The target was a bacterial NADPH-dependent 7-cyano-7-deazaguanine reductase.

Target sequence (possibly a single domain): MTYEFEKLGKPMNQPSKEMETFPSPPHVTLVRFTSDELTSFCPVTEQPDFNTVEIEYVPDKLCVESKSLKLYLWTFREERIFGEGLAAQIAQDLMDTLQPYSCKVTLHQNIRGGIKMTAVAEIER

Starting antibody Fv (VH and VL, each numbered sequentially): VH: QVQLVESGGGVVQPGRSLRLSCAASGFFFFVFDMHWVRQTPDRGLEWVAIISKYGDKTFYADSVKGRFTISRDNYKNTLYLQMNSLRAEDTAVYFCARAPRVYRSSGVADYWGQGTLVTVSS VL: DIQMTQSPSTLSASVGDRVTITCRASQSISNYLAWYQQKPGKAPKLLIYKASSLFTGVPSRFSGSGSGTEFTLTISGLQPDDFVTYYCLQSYSGYTFGQGTKVEIK

Predicted structure:
């Protein structure tokens, strides 16, 4: 069985699959993050895919801490995942972490041959 | 609602084979690693196997290595356990369980099915 | 193989009591320890992961502590639904459950 050893006393900027949360402030009804630095690997070609991602959620009790979200997104640099699956993975991970009323992830990827792909994953409580 | 429903249990003779299925719904099945875990009244809970979300990595308990094969079909949202060369000690309730990526303890299961009974006896 | 030993095997307590269940690992498992609750005839439910992190929706009366080889689950103010069986699980190397602790009403 392979296991991963969690870092102790290491720099706080290392990638982590766990996202940090804080209590949602009053009157926050929508949170949106955008990043153009989401990188993953294509499962077929094993070459880097470069993505722009928009994350939207309607908070209930928890919001995600932005630095930890950045480090979470960096964990995909070692993942072999299709863009459609990447959108779904992020949406599911946020749903499991925050239990928001809803979460929507929109991912944009340029594909070889001049095709642009947009994948949208939505989850509601 | 997260749902995991096991099926395929039954009574079989030692040395025979049985295939268990676990139907998943209410979540994106293809983004989760998945477990099989079994339980008996006298030995309690025993982990059996885990499969990665793409199905490319599998790990087994020593007690079942070489006899059991875990697999999945992400288009059918179904997890499988092929159990060959069954022994009396394999008699148990078999659960499937999901392991979300965000929990650091790799493969820690959060939601489990109801279980299916496998009885191996003459 | 990492072995997990739970103590006690059975624990008698009253509603409102504070109880502690212990798991000991045969070697260091860092903080790769989870706690599960299981009601009769039901599948286990995750309570605690990473030794001390509370799973979503679990009441705050449940807490976990420990690292290395010694771990505890504490229930502060037992409720009627808490009189069930509890298991620890190590996930450091493979997966090993403790033998379980049944919490019974006194």

All structures and effects on binding described here came from computation rather than experiment.

## Trial 1

VH p.Val102Gly + VL p.Tyr32Phe + VL p.Tyr95Ser was predicted to diminish binding sharply relative to the starting design, and the variant could not be placed reliably on the target. VH Val102, in CDR-H3, had rested against Asp93 on a target helix. Glycine offers no side chain for that contact and makes a loop more flexible. Neither VL tyrosine had touched the target consistently, although either might have supported the binding loops. The starting design remained the current lead.

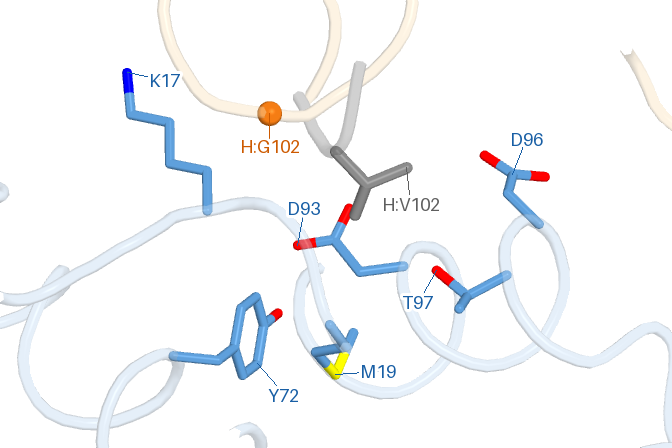
VH p.Val102Gly overlaid on the earlier pose near target Tyr72, Asp93 and Asp96, with the old side chain gray, the new one orange and target residues blue. Dashes in these pictures mark polar contacts in a single prediction; a bond that most other predictions lack is treated as absent in the text.

## Trial 2

VH p.Phe28Trp + VL p.Tyr32Ser was predicted to destabilize the complex severely, leaving its arrangement uncertain, and was discarded. VH Phe28, in CDR-H1, had lain against a nonpolar patch formed by the target's helical Ala88 and strand residues Ala121 and Ile123, with a backbone hydrogen bond to target Gln92. The larger indole may have fitted this patch poorly. However, VL Tyr32 had now been replaced in both unfavorable variants, so an indirect role for it remained possible.

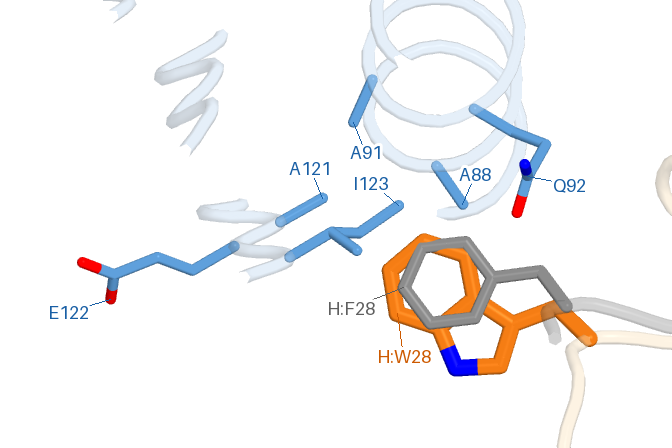
VH p.Phe28Trp beside target Ala88, Gln92, Ala121 and Ile123.

## Trial 3

For VH p.Phe27Tyr + VH p.Lys53Glu + VL p.Ser93Arg, the prediction was greatly diminished binding, with no dependable binding mode. VH Lys53, in CDR-H2, had formed a salt bridge with target Glu79 and a hydrogen bond with target Gln89. Glutamate would bring a negative charge toward Glu79, making repulsion a plausible cause. VH Phe27 and VL Ser93 had only grazed target Gln92 and Tyr3, respectively. The current lead was retained.

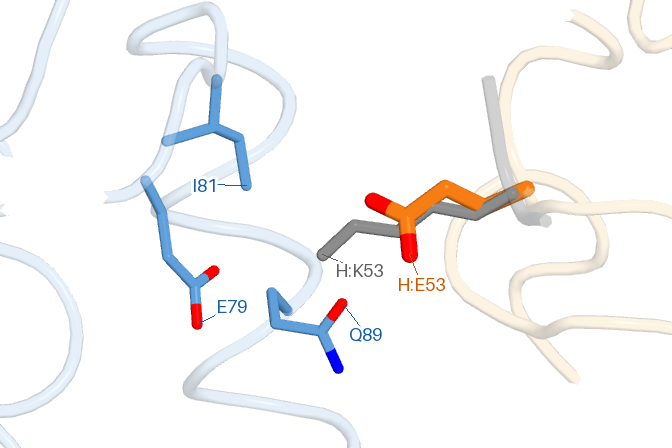
VH p.Lys53Glu with target Glu79, Ile81 and Gln89.

## Trial 4

VH p.Arg98Glu + VH p.Tyr103Lys + VL p.Ser30Gly was also predicted to destabilize the complex greatly and was dropped. No trustworthy pose emerged. VH Arg98 had paired with target Asp96, so the charge reversal probably turned an attraction into a repulsion. VH Tyr103 had made only marginal contact with the same aspartate, and VL Ser30 had no persistent target partner.

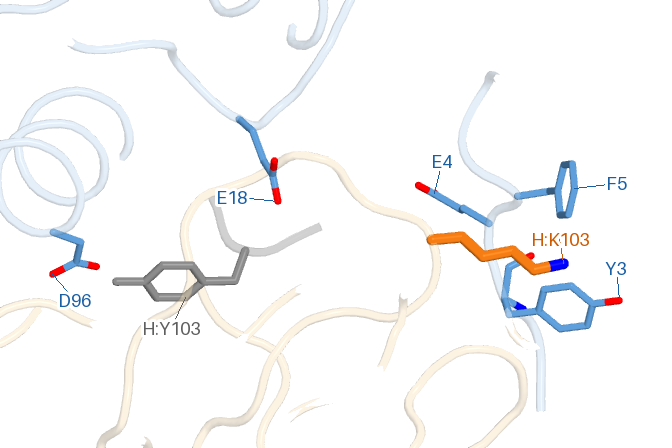
VH p.Tyr103Lys overlaid on the earlier pose, with target Tyr3, Glu18 and Asp96.

## Trial 5

VH p.Phe32Ser + VH p.Ser105Asp was predicted to boost binding substantially and became the current lead. In CDR-H3, VH Ser105 had lacked a regular partner, whereas aspartate formed a salt bridge with Lys17 in a target loop. VH Ser32 gave up the phenylalanine's contact with target Gln92.

The pose shifted, bringing VH Tyr103 against target Glu18 and ending the close approach of the like charges on VH Arg101 and target Lys17. VH Phe30 lost contact with target Gly85, as did VH Tyr54 with target Ile81. Better charge matching around Lys17 was a likely contributor, but the smaller residue at VH 32 may also have allowed the repositioning.

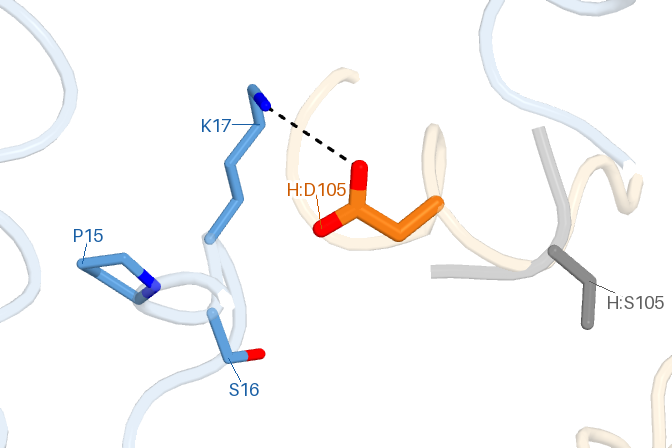
VH p.Ser105Asp near target Pro15, Ser16 and Lys17, with the previous binder overlaid on the new pose.

## Trial 6

Combining VH p.Asp33Tyr + VH p.Lys57Val + VH p.Arg104Ala was predicted to diminish binding markedly, and the current lead stood. The original residues had all contacted Tyr3 near the target's N terminus, with VH Asp33 also hydrogen-bonding to it. None of the replacements kept that contact, and VH Ala104 merely brushed target Lys17.

Elsewhere, the VH Asp105 salt bridge to target Lys17 disappeared, along with the VH Tyr103 contact with target Glu18 and the VH Tyr54 hydrogen bond to the target Arg80 backbone. These wider losses suggested that the replaced residues had helped position the neighboring loops.

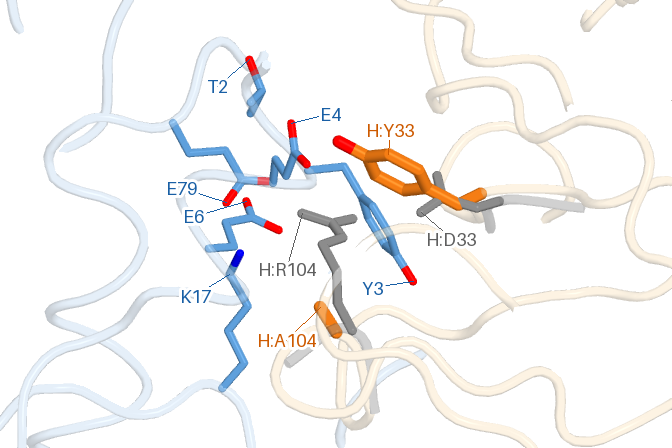
VH p.Arg104Ala + VH p.Asp33Tyr with target Tyr3, Lys17 and Glu79.

## Trial 7

VH p.Val31Ile + VH p.Tyr54His + VH p.Phe59Ile was predicted to destabilize the complex and was not kept. VH Ile31 preserved the valine's contacts with target Ala88, Gln89 and Gln92 but lost the backbone hydrogen bond to Gln89, perhaps because of its extra bulk. VH His54 did not reproduce the tyrosine's hydrogen bond to the target Arg80 backbone. At VH 59, contacts moved from target Met1, Thr2 and Phe5 to Glu4 and Phe5. The unchanged VH Lys53 also lost its bonds to target Glu79 and Gln89, so the polar network at this site was thinned.

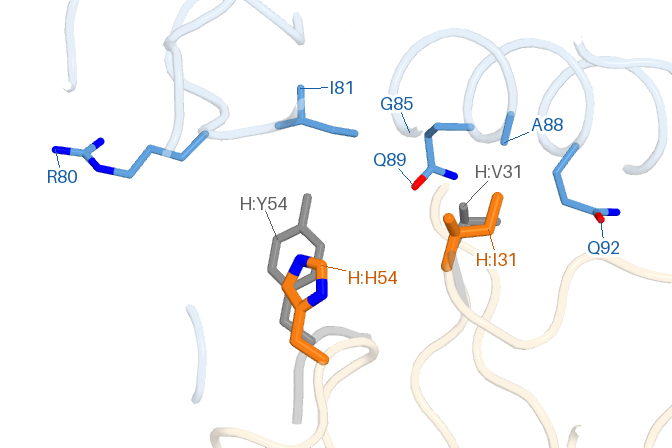
VH p.Val31Ile + VH p.Tyr54His near target Arg80, Ala88, Gln89 and Gln92.

## Trial 8

VH p.Val31Thr + VH p.Tyr54Asp + VH p.Tyr103Leu was predicted to stabilize the complex and replaced the current lead. Threonine, close to valine in size but polar, kept the backbone hydrogen bond to target Gln89 and the contacts with Gln89 and Gln92, while giving up Ala88. VH Asp54 lost the tyrosine's hydrogen bond and only skimmed target Arg80, although its charge may have suited that basic neighbor. VH Leu103 made little of the earlier contact with target Glu18.

As the pose shifted, VH Phe30 regained target Gly85, and VH Asp110 no longer sat close to the like-charged target Asp96. These indirect changes may have explained the gain, since the substituted residues added no contacts. The result also suggested that losing the VH Tyr54 hydrogen bond had not, by itself, accounted for trial 7.

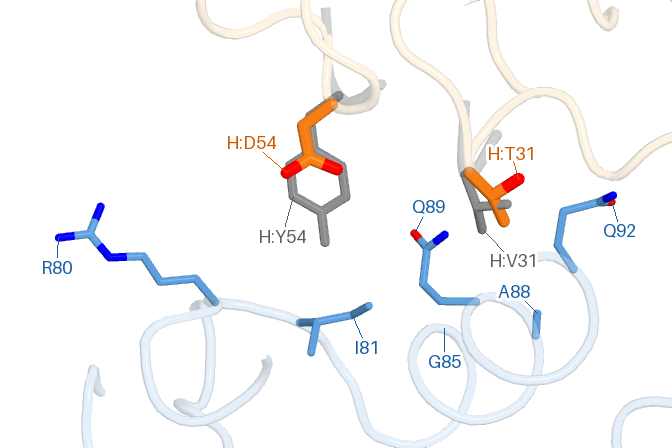
VH p.Val31Thr + VH p.Tyr54Asp near target Arg80, Gly85, Gln89 and Gln92.

## Trial 9

With VH p.Phe28Asn + VH p.Arg98His + VH p.Val102Tyr, binding was predicted to diminish steeply, and the Fv's position became uncertain. Asparagine is a small, polar substitute for the ring that had covered target Ala88 and Ile123. Histidine, shorter than arginine and mostly neutral, was unlikely to sustain the salt bridge to target Asp96. Tyrosine may have crowded the valine's place against target Asp93. Any of these could have contributed, and none was carried forward.

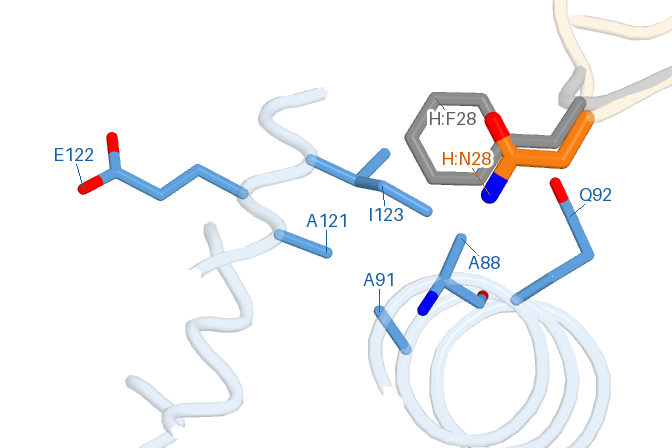
VH p.Phe28Asn overlaid on the earlier pose, with target Ala88, Gln92 and Ile123.

## Trial 10

VH p.Pro100Tyr + VH p.Asp105Glu was predicted to destabilize the complex strongly and was set aside. Although it kept the negative charge, VH Glu105 lost the salt bridge to target Lys17 and lay near target Glu6 instead. VH Tyr100, like the proline, made only glancing contact with target Asp96.

In the shifted pose, VH Arg101 lost its hydrogen bond to target Thr75. Added contacts, from VH Thr31 to target Ala88 and from VH Ile50 and VL Tyr95 to target Tyr3, did not compensate. Either the longer acid or the removal of proline's backbone constraint could have misaligned CDR-H3.

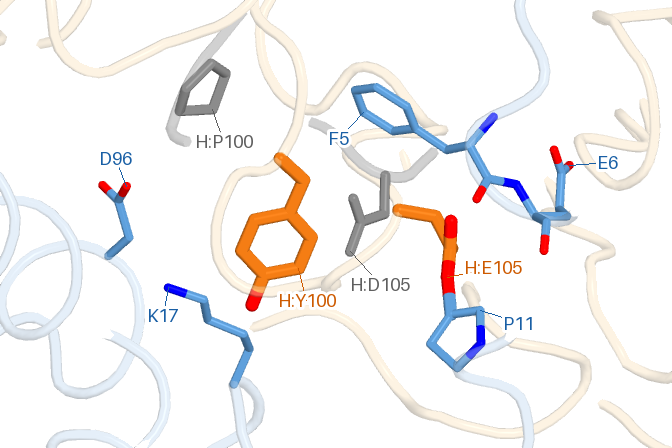
VH p.Asp105Glu + VH p.Pro100Tyr with target Glu6, Lys17 and Asp96.

## Trial 11

VH p.Phe28Tyr + VH p.Thr31Ile + VH p.Arg101Leu was predicted to diminish binding drastically, gave no well-defined complex and was rejected. VH Arg101 had bridged target Glu79 and Asp93, hydrogen-bonded to target Thr75, and lain against target Lys17, Phe76 and Gln89. Leucine could supply none of the polar side-chain interactions. VH Tyr28 added a hydroxyl at a nonpolar patch, and isoleucine at VH 31 had already accompanied a lost hydrogen bond in trial 7.

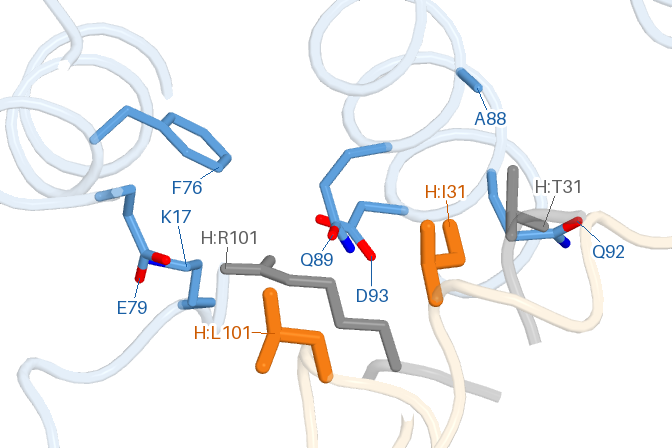
VH p.Arg101Leu + VH p.Thr31Ile with target Phe76, Glu79, Gln89 and Asp93.

## Trial 12

For VH p.Phe28Ser + VH p.Pro100Lys + VH p.Arg101Gln, a major destabilization of the complex was predicted, again without a credible pose. Glutamine can form hydrogen bonds but lacks the charge and reach with which VH Arg101 had engaged target Glu79 and Asp93. Serine removed the ring that had covered target Ala88 and Ile123, and lysine may have loosened the loop beside target Asp96. The current lead was unchanged.

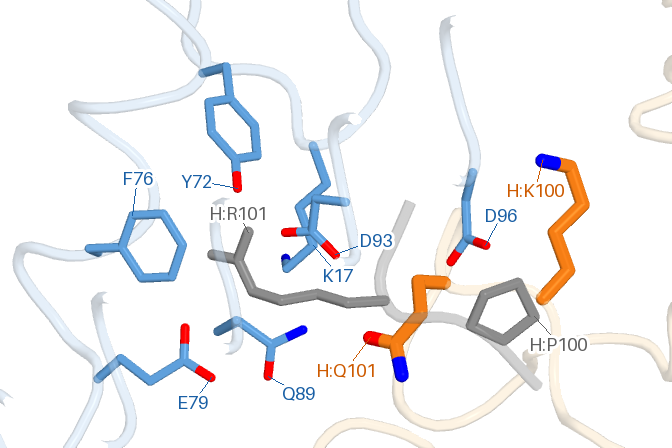
VH p.Arg101Gln + VH p.Pro100Lys overlaid on the earlier pose, with target Glu79, Asp93 and Asp96.

## Trial 13

VH p.Thr31Arg + VH p.Arg101Trp was predicted to diminish binding by a wide margin and was not adopted. Its orientation on the target was unresolved. Tryptophan offered bulk at VH 101 but no positive charge for target Glu79 and Asp93. Arginine at VH 31 was probably too large for the threonine's place against target Gln89 and Gln92, and it evidently did not make up for the arginine removed from CDR-H3.

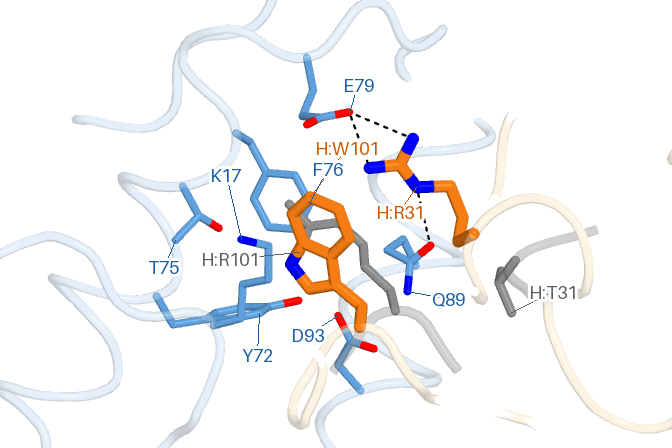
VH p.Arg101Trp + VH p.Thr31Arg with target Thr75, Phe76, Glu79, Gln89 and Asp93.

## Trial 14

VH p.Arg98Lys + VH p.Ser106Tyr + VL p.Thr56Arg was predicted to leave binding essentially unchanged, so the current lead was kept. VH Lys98 preserved the salt bridge to target Asp96, suggesting that positive charge was the main requirement there. VH Tyr106 lay against target Glu18, which serine had scarcely reached. VL Arg56, in CDR-L2, kept the threonine's contact with target Gln99 and added hydrogen bonds to it and to the target Asp96 backbone.

VH Pro100 also made fuller contact with target Asp96, but VH Asp110 moved close to that acid again. This repulsion may have offset the gains, though the contacts did not settle the question.

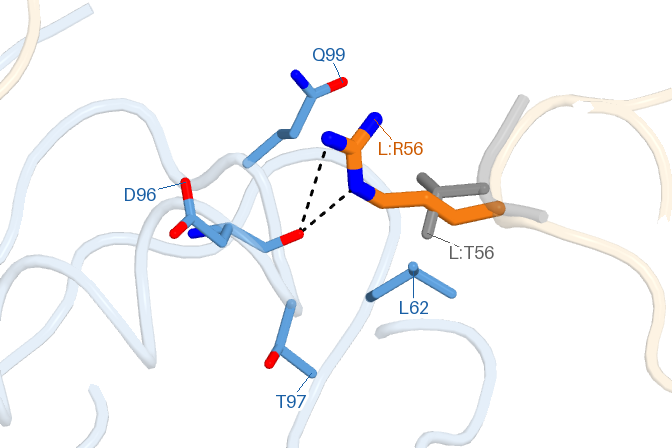
VL p.Thr56Arg with target Asp96, Thr97 and Gln99, with the previous binder overlaid on the new pose.

## Final design and target preferences

The best design was that of trial 8, which carried VH p.Val31Thr + VH p.Phe32Ser + VH p.Tyr54Asp + VH p.Tyr103Leu + VH p.Ser105Asp and an unchanged VL. Together, these substitutions were predicted to boost binding greatly over the start, and the interface was modelled with confidence.

Final sequence: VH: QVQLVESGGGVVQPGRSLRLSCAASGFFFFTSDMHWVRQTPDRGLEWVAIISKDGDKTFYADSVKGRFTISRDNYKNTLYLQMNSLRAEDTAVYFCARAPRVLRDSGVADYWGQGTLVTVSS VL: DIQMTQSPSTLSASVGDRVTITCRASQSISNYLAWYQQKPGKAPKLLIYKASSLFTGVPSRFSGSGSGTEFTLTISGLQPDDFVTYYCLQSYSGYTFGQGTKVEIK

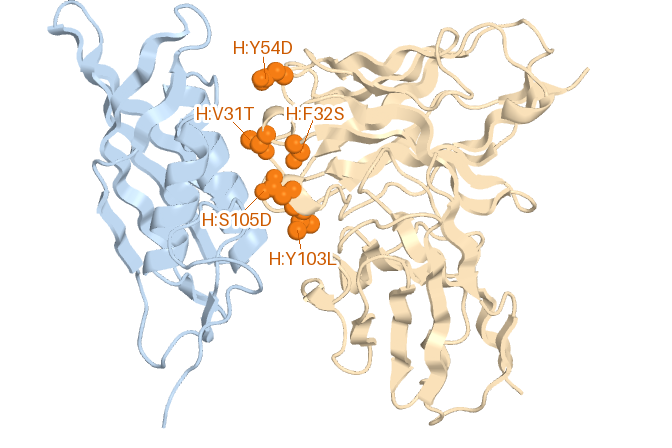
The final complex, with the target pale blue, the binder pale orange and side chains that differ from the start shown as orange spheres.

Because no substitution was tested alone, the preferences at individual positions were inferred. The predictions favored positive charges facing the target's acidic residues: VH Arg101 between Glu79 and Asp93, VH Lys53 and VH Arg104 at Glu79, arginine or lysine at VH 98 opposite Asp96, and VL Lys50 at Glu18. Target Lys17 was best matched by aspartate at VH 105.

Along the target helix, the predictions favored phenylalanine at VH 28 over Ala88 and the adjacent strand's Ile123, a compact threonine at VH 31 against Gln89 and Gln92, and valine at VH 102 against Asp93. VH Phe30 covered target Gly85 and Ala88, while VL Tyr49 and VL Thr56 contacted target Glu18 and Gln99, respectively. Aromatic rings appeared dispensable at VH 32, 54 and 103.

The predictions disfavored variants that replaced VH Arg101, Phe28, Val102 or Pro100, put acids at VH 53 or 98, enlarged VH 31, or changed VH Asp33, Lys57 and Arg104 together. Overall, they favored well-placed opposite charges and closely fitting side chains over added contact alone.